Designing a minibinder against the nitrite reductase small subunit NirD

A methionine sits between a histidine and a tryptophan on the surface of NirD, the small subunit of a nitrite reductase from Planctomycetota. Around it, strands and loops offer a mixture of aromatic and charged side chains. This was the site for a 69-residue minibinder, which a script edited repeatedly, always working from the best design so far, the current lead. Nothing was measured: the structures and every effect on binding came from a model's predictions.

The target sequence: MSLFAPESNPQWVRLCKLDELPKNQGKRFTVEGSEIAVFRTETGVFATDDYCPHMGDSLSAGRIWEGTVVCPRHMWAFRLTDGKCTDVPTLAVTTYQVDVRDGWVFIKRPNTSSPE

The starting binder: PSYEERLKRLVDERLPDEAEEFRRIVKIIAKYVSPTMLRRMFEILSQRSPEEIRSNLIAVGELVLAMHQ

Folding the sequences together gives this model.
Amino acid sequence: MSLFAPESNPQWVRLCKLDELPKNQGKRFTVEGSEIAVFRTETGVFATDDYCPHMGDSLSAGRIWEGTVVCPRHMWAFRLTDGKCTDVPTLAVTTYQVDVRDGWVFIKRPNTSSPE
Amino acid sequence: PSYEERLKRLVDERLPDEAEEFRRIVKIIAKYVSPTMLRRMFEILSQRSPEEIRSNLIAVGELVLAMHQ
């Protein structure tokens, strides 16, 4: 069991205070050159790439709807828990692990562990 | 009424000069997308500008036709 130590753990990035996230909306963050969408919902905090995988529309601008985020261009819904599209089974958006600790929101970058 | 019919009424109200064209687009979309997606489209688009409604219906219509050749 590893302690979560955000300032010294390169796998975790501290984003903001929880209170800075708008309820039932997305907010975009630039993390090391990547655009990340973070969503505060009634069931938790979730994070995805901000670019819709179909045509690159901003998901942080999309509506949260029944556990999904809805791309504003084509209205495709991506599950916040795993990023899979409910309308097109072969589409998915990358998700990131989120941890909320002491009122702070952290994300874990996917594939941050190298083979070594 | 069905969400297809609700979308058609939304088109009549918000896009009156183009209503006939966009009602046909809604009919095409309704043939290929799930009832859940139609409900989602109606709930979201009912709160959008005419330009956003127009843009979304064209985009979805073109996409469903392309996917079903």

The methionine is the target's M75. In the starting model, the binder's third helix lay against it and the target's W65, V70 and W76, while the fourth helix reached the target's H54, R73 and H74.

The first design combined L45R and V60M and was predicted to impair binding severely. L45, on helix 3, had rested against the target's M75, and V60, on helix 4, against its H74. The model could no longer place the binder reliably. A charge beside the methionine may have been costly, though the larger side chain at 60 could also have contributed.

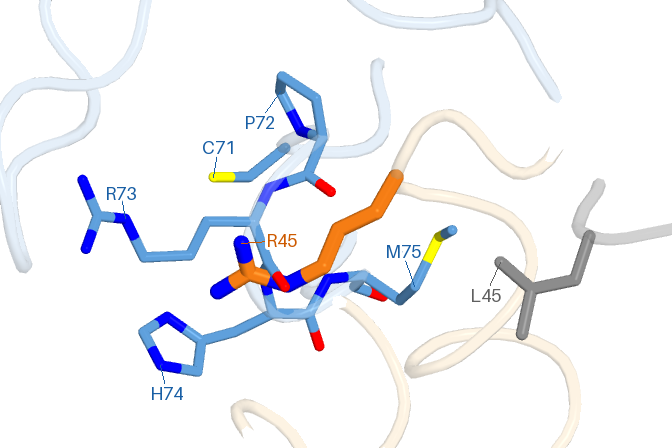
L45R laid onto the earlier pose near target residues C71 to M75, with the old side chain gray, the new one orange and the target's residues blue. Only one of the repeated predictions is pictured each time, with dashes for its possible hydrogen bonds; a bond that most other predictions lack is treated as absent in the text.

R39A, E43D, Q47K and A59P together made a far poorer predicted binder. R39 had leaned on the target's W65 and formed a salt bridge with its E66, and E43 had hydrogen-bonded to that tryptophan. Q47 and A59 only grazed the target. Alanine cannot make the bridge and proline tends to disrupt a helix, but with the pose uncertain, no single cause stood out.

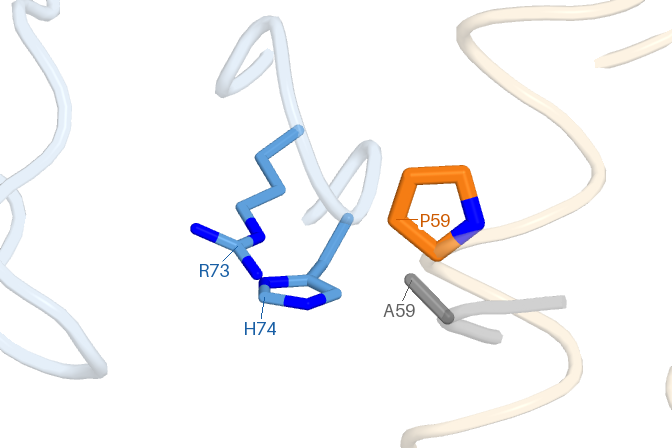
A59P beside the target's R73 and H74.

With M37R and R40Y, the binder was much less likely to bind, by the model. M37 had touched the target's W76. R40 had lain across the target's W65, V70 and A77, hydrogen-bonded to the backbone of M75 and paired with D87. Tyrosine cannot supply that positive charge, which may partly explain why no convincing pose emerged.

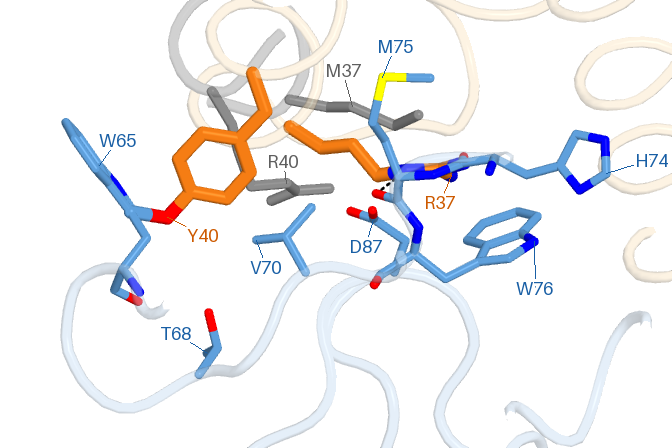
R40Y and M37R among target residues including W65, V70, W76 and D87.

The pair M41R and Q47D was predicted to be strongly deleterious. M41 had sat against the target's M75, while Q47 just brushed its R63. The new placement was unreliable, but one plausible cost was trading a greasy neighbor of the methionine for a charged one.

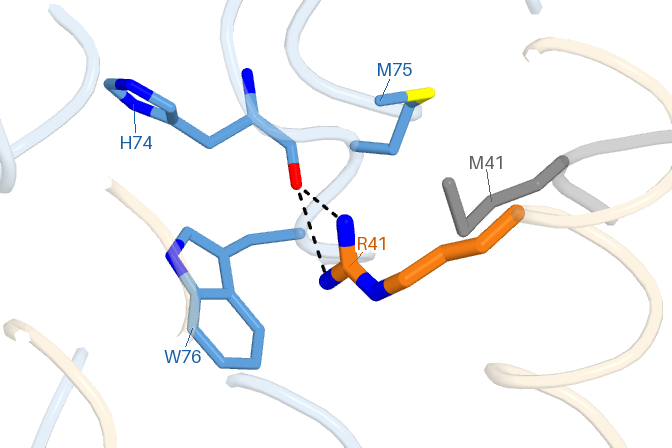
M41R near the target's H74, M75 and W76.

Next came M37F with A59S, which was predicted to improve binding. Where M37 had met only the target's W76, phenylalanine also reached M75 and D87. On helix 4, serine settled against the target's R73, which alanine had merely skimmed. A broad ring plausibly suited the methionine and tryptophan surface, though either edit could have helped. Both were carried into the current lead.

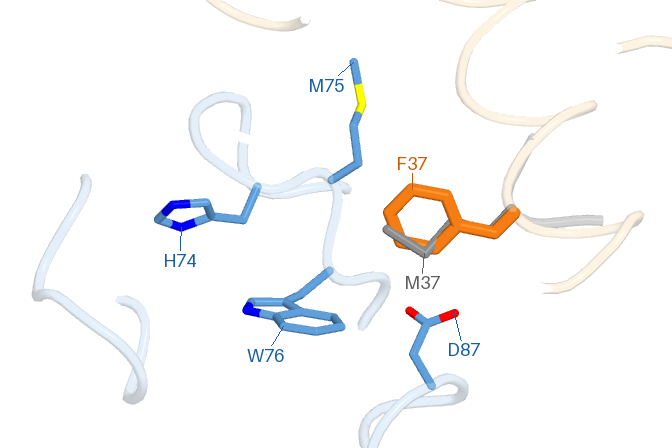
M37F with the target's H74, M75, W76 and D87.

R40A and E43D were predicted to be very harmful together, and the model found no dependable pose. Alanine lacks both the reach and the charge with which R40 had tied the target's W65, M75 and D87 together. Aspartate kept the charge of E43 but shortened the side chain that had hydrogen-bonded to the target's W65.

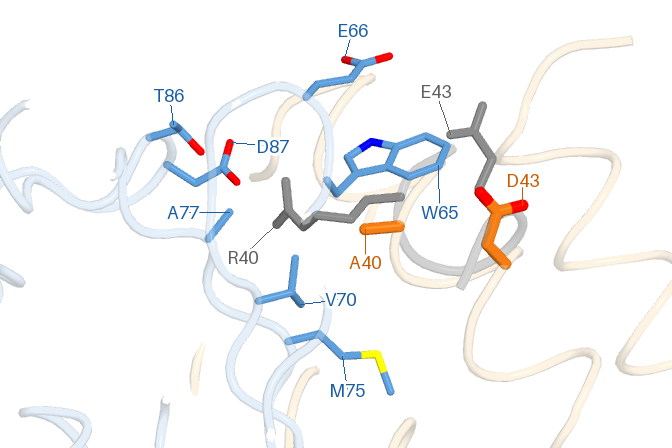
R40A and E43D near target residues including W65, E66, M75 and D87.

A design carrying R39N and N56W was a much poorer predicted binder. N56, on helix 4, had hydrogen-bonded to the backbone of the target's P72 and R73 while touching M75. A bulky tryptophan would struggle to copy that close polar fit, and asparagine at 39 could not keep the salt bridge to the target's E66. Either might explain the uncertain docking.

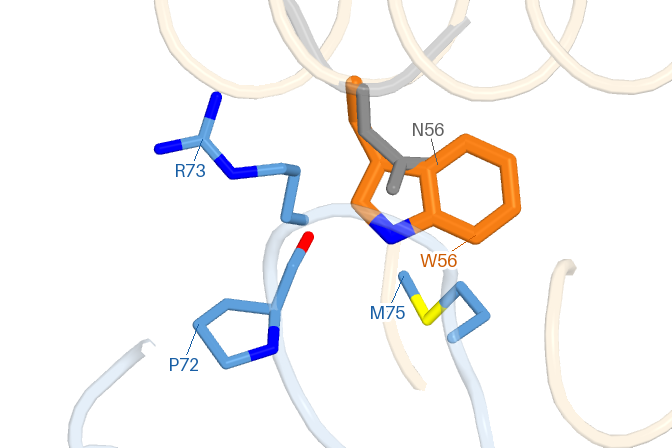
N56W laid onto the earlier pose beside the target's P72, R73 and M75.

Pairing R40N with E43D was predicted to impair binding heavily, again without a trustworthy pose. Asparagine can donate hydrogen bonds, but it is neutral and probably too short to span from the target's W65 to its D87 as R40 had. The accompanying change at 43 kept this from being a clean test.

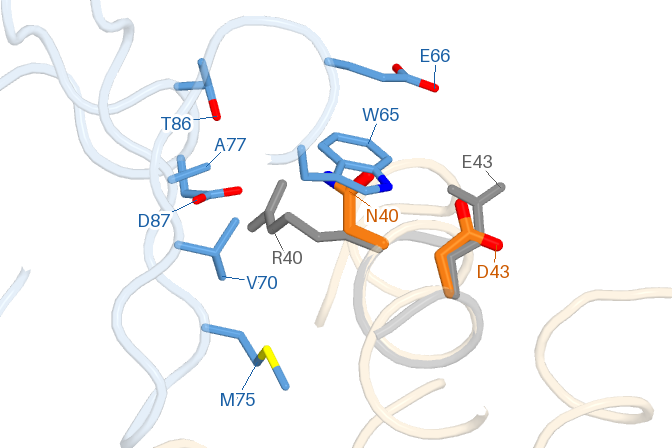
R40N and E43D laid onto the earlier pose near the target's W65, E66, M75 and D87.

F37L alone left the binder far less likely to bind, by the model. The ring had covered the target's M75, W76 and D87, and with leucine the binder had no reliable placement. Being hydrophobic was evidently not enough here. Leucine is shorter than phenylalanine or the original methionine, so reach and shape probably mattered.

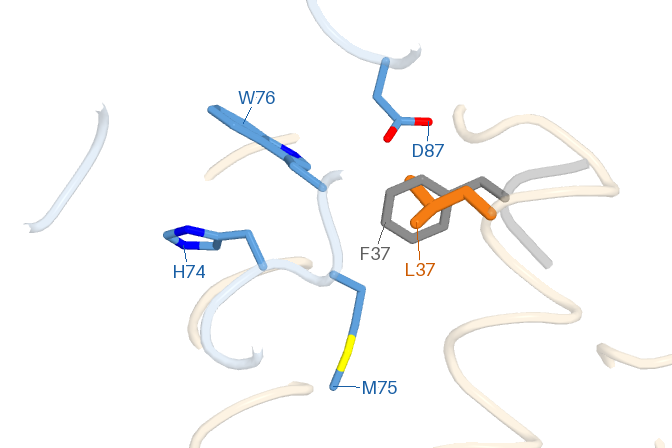
F37L with the target's H74, M75, W76 and D87.

The single edit R40I was predicted to be highly deleterious, and the pose became uncertain. Isoleucine offers a greasy surface for the target's W65 and V70, but can neither hydrogen-bond to the M75 backbone nor pair with D87. This suggested that arginine's length and charged tip were central to its role.

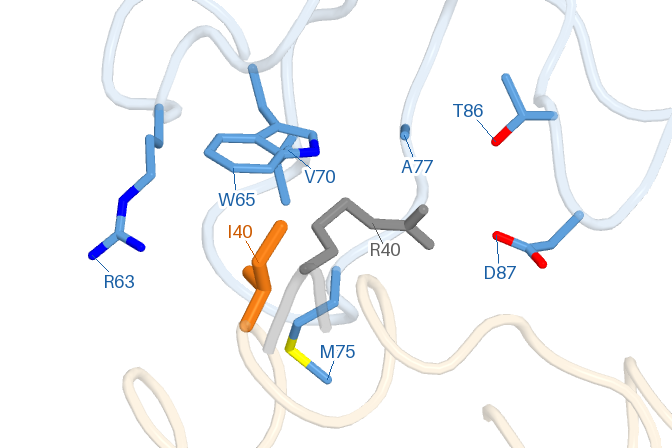
R40I among target residues including W65, V70, M75 and D87.

I44R, on helix 3, was predicted to be harmful. Isoleucine had nestled among the target's R63, W65, V70 and M75. Arginine kept M75 and found a hydrogen bond to the target's P72 backbone, but the binder shifted. It gained contacts with the target's H54, M75 and W76, while its R39 and R40 left W65 and the bridge to E66 broke. The gains apparently did not repay the loss of that side of the site.

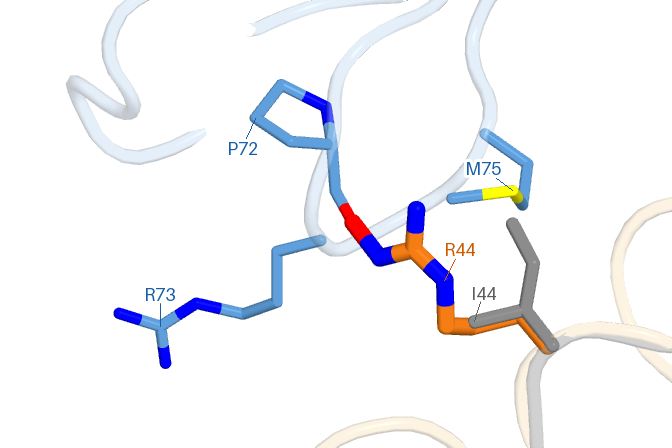
I44R near the target's P72, R73 and M75, with the old binder laid onto the new pose.

S49P was predicted to be strongly beneficial. Position 49 lies in the loop between helices 3 and 4, and neither serine nor proline made steady contact with the target. The binder's L63 regained its touch on the target's H54, but contacts hardly explain so large a change. Proline may have stiffened the loop and held the helices in register. This design became the current lead.

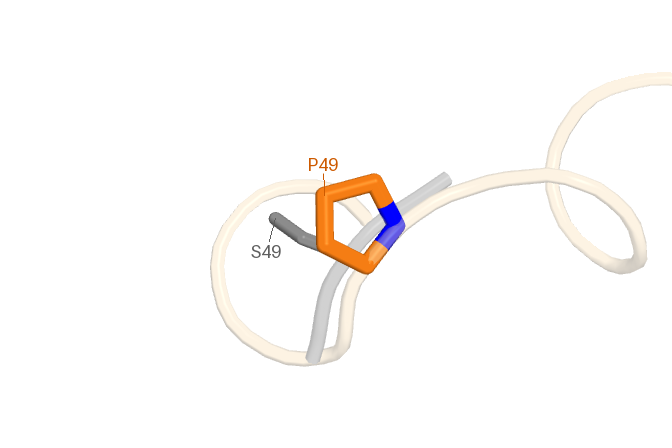
S49P, with no target residue close enough to be drawn.

The edit S59D gave a poorer predicted binder. Like serine, aspartate lay against the target's R73, but it formed no salt bridge despite the opposite charges. The contacts left the decline unexplained, although an acid that sheds water without finding a partner can be costly.

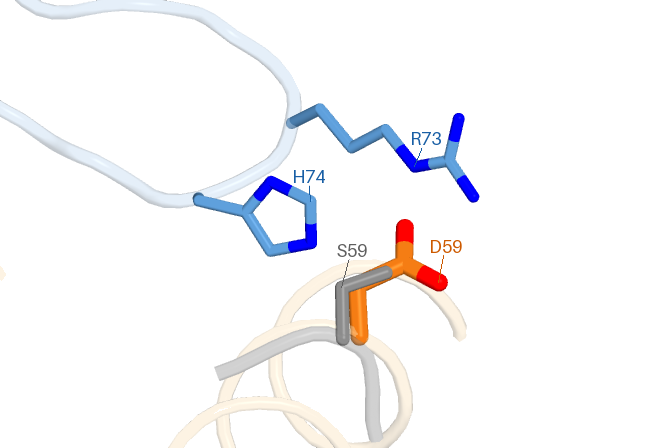
S59D beside the target's R73 and H74.

E43D, R48A, S59A and L63M, made together, were predicted to be helpful. Removing the loop residue R48 took a positive charge away from the target's R63, which now formed a salt bridge with the binder's E52. D43 kept the hydrogen bond to the target's W65, A59 stayed against its R73, and the binder's M63 met the same H54, H74 and W76 as leucine had.

Relief of charge repulsion is an appealing explanation, but no edit was isolated. The result did show that aspartate at 43 could be accommodated, shifting suspicion onto its earlier companions. All four edits entered the current lead.

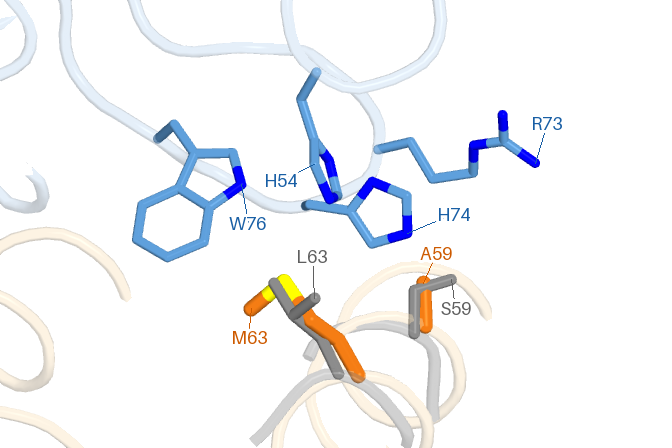
L63M and S59A near the target's H54, R73, H74 and W76.

The model predicted that R39I with D43L would greatly impair binding. Isoleucine lost both the target's W65 and the salt bridge to E66. Leucine touched W65 but could not hydrogen-bond to it, and the binder's T36 slipped off that ring too. Although the edits removed an acid near the target's E66, this edge of the site seemed to prefer polar partners.

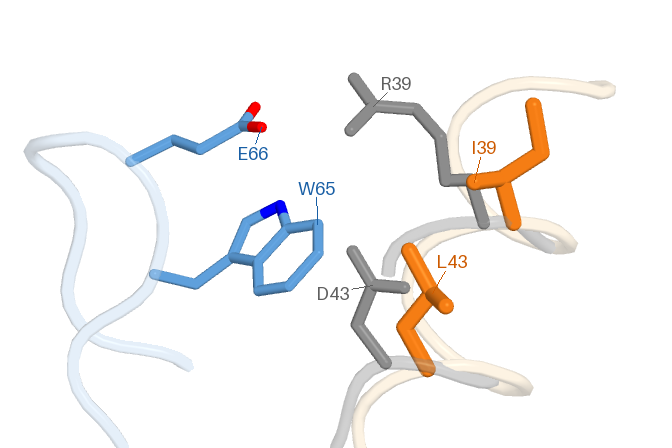
D43L and R39I beside the target's W65 and E66.

Combining F37L, R40K, D43Q and E52Q was predicted to be very harmful. L37 no longer reached the target's M75, and Q52 gave up the bridge to its R63. K40 kept most of arginine's interactions but lost the target's A77. Q43 still hydrogen-bonded to the target's W65, while the binder's T36 came away from it. Small losses may have added up, and leucine at 37 had already fared badly alone.

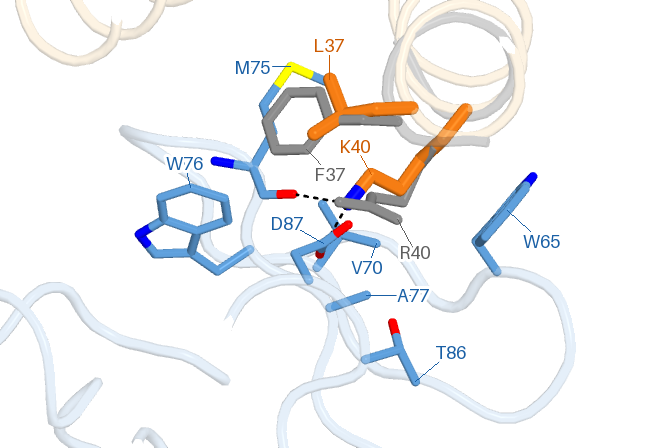
R40K and F37L among target residues including W65, M75, W76 and D87.

T36I was predicted to be neutral. On helix 3, threonine and isoleucine both rested against the target's W65, suggesting that a branched side chain served with or without a hydroxyl. The current lead kept its threonine.

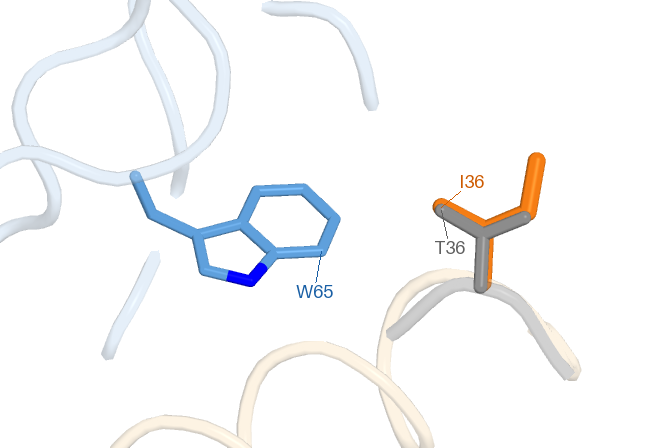
T36I beside the target's W65.

With R40Y, I44N, L45K and M63R, the design was far less likely to bind, by the model, and had no credible pose. Besides removing R40, it put polar or charged groups where I44 and L45 had covered the target's M75 and where the binder's M63 had met its H54, H74 and W76. Any of these could have been damaging.

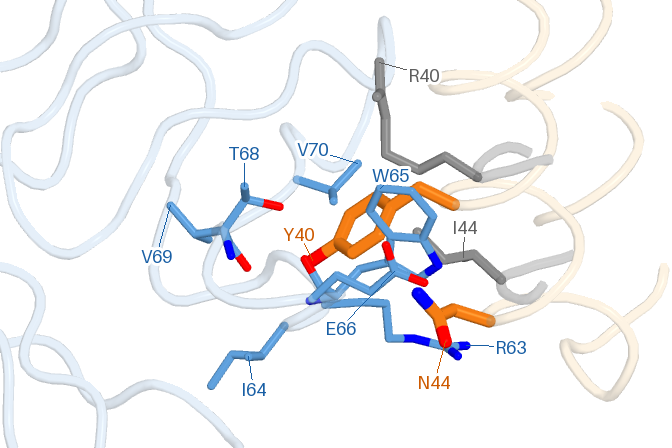
R40Y and I44N laid onto the earlier pose near target residues including R63, W65 and V70.

F37Q, Q47R, E52L and A59G produced a much poorer predicted binder that the model could not dock with confidence. The ring against the target's M75 and W76 was gone, as was the acid paired with its R63. Arginine at 47 may have repelled that same R63, and glycine may have loosened helix 4, but their shares could not be separated.

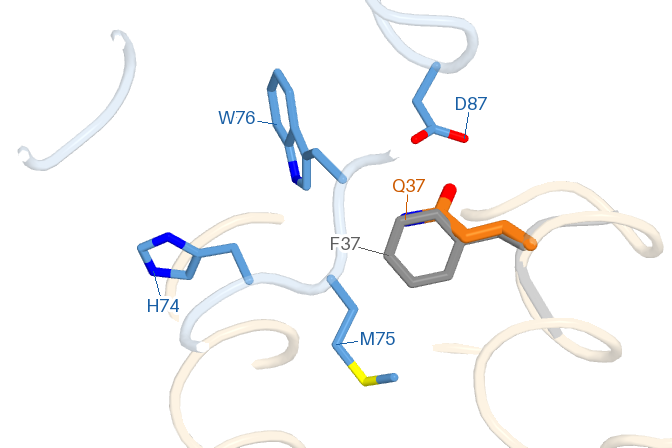
F37Q with the target's H74, M75, W76 and D87.

The best design overall carried M37F, E43D, R48A, S49P and L63M, with position 59 back at alanine. It was a far better predicted binder than the start, with a confidently modelled interface.

Its sequence: PSYEERLKRLVDERLPDEAEEFRRIVKIIAKYVSPTFLRRMFDILSQAPPEEIRSNLIAVGEMVLAMHQ

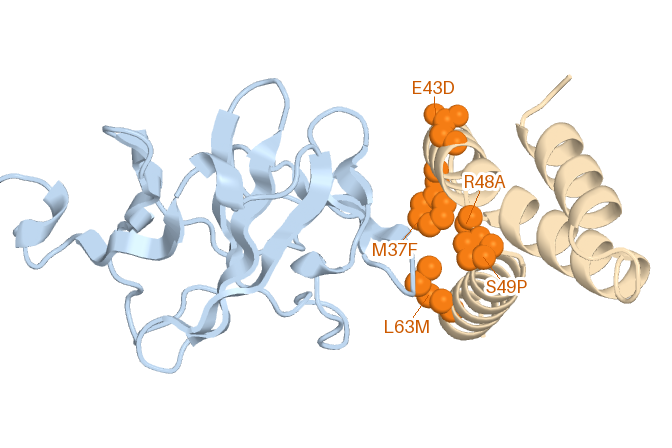
The final complex, with the target pale blue, the binder pale orange and side chains that differ from the start as orange spheres.

For this target, the predictions favor a hydrophobic cover over M75, supplied by the binder's F37, M41, I44, L45 and V60, with its M63 and M67 extending onto the target's W76. Single edits give the firmest support to phenylalanine at 37, isoleucine at 44 and arginine at 40, which lies across the target's W65 and V70 while bonding to its M75 backbone and D87.

Around that center, the modelled interface favors well-placed polar groups on the binder: R39 for the target's E66, a hydrogen-bonding residue at 43 for W65, E52 for R63, and N56 for the P72 and R73 backbone. The evidence for these comes from contacts and combined edits. The predictions also favor a small, uncharged residue at 59 and proline in the loop at 49, while 36 accepts threonine or isoleucine. They argue against replacing R40, putting leucine at 37, adding charges around the target's M75 and, more tentatively, placing a positive side chain beside its R63.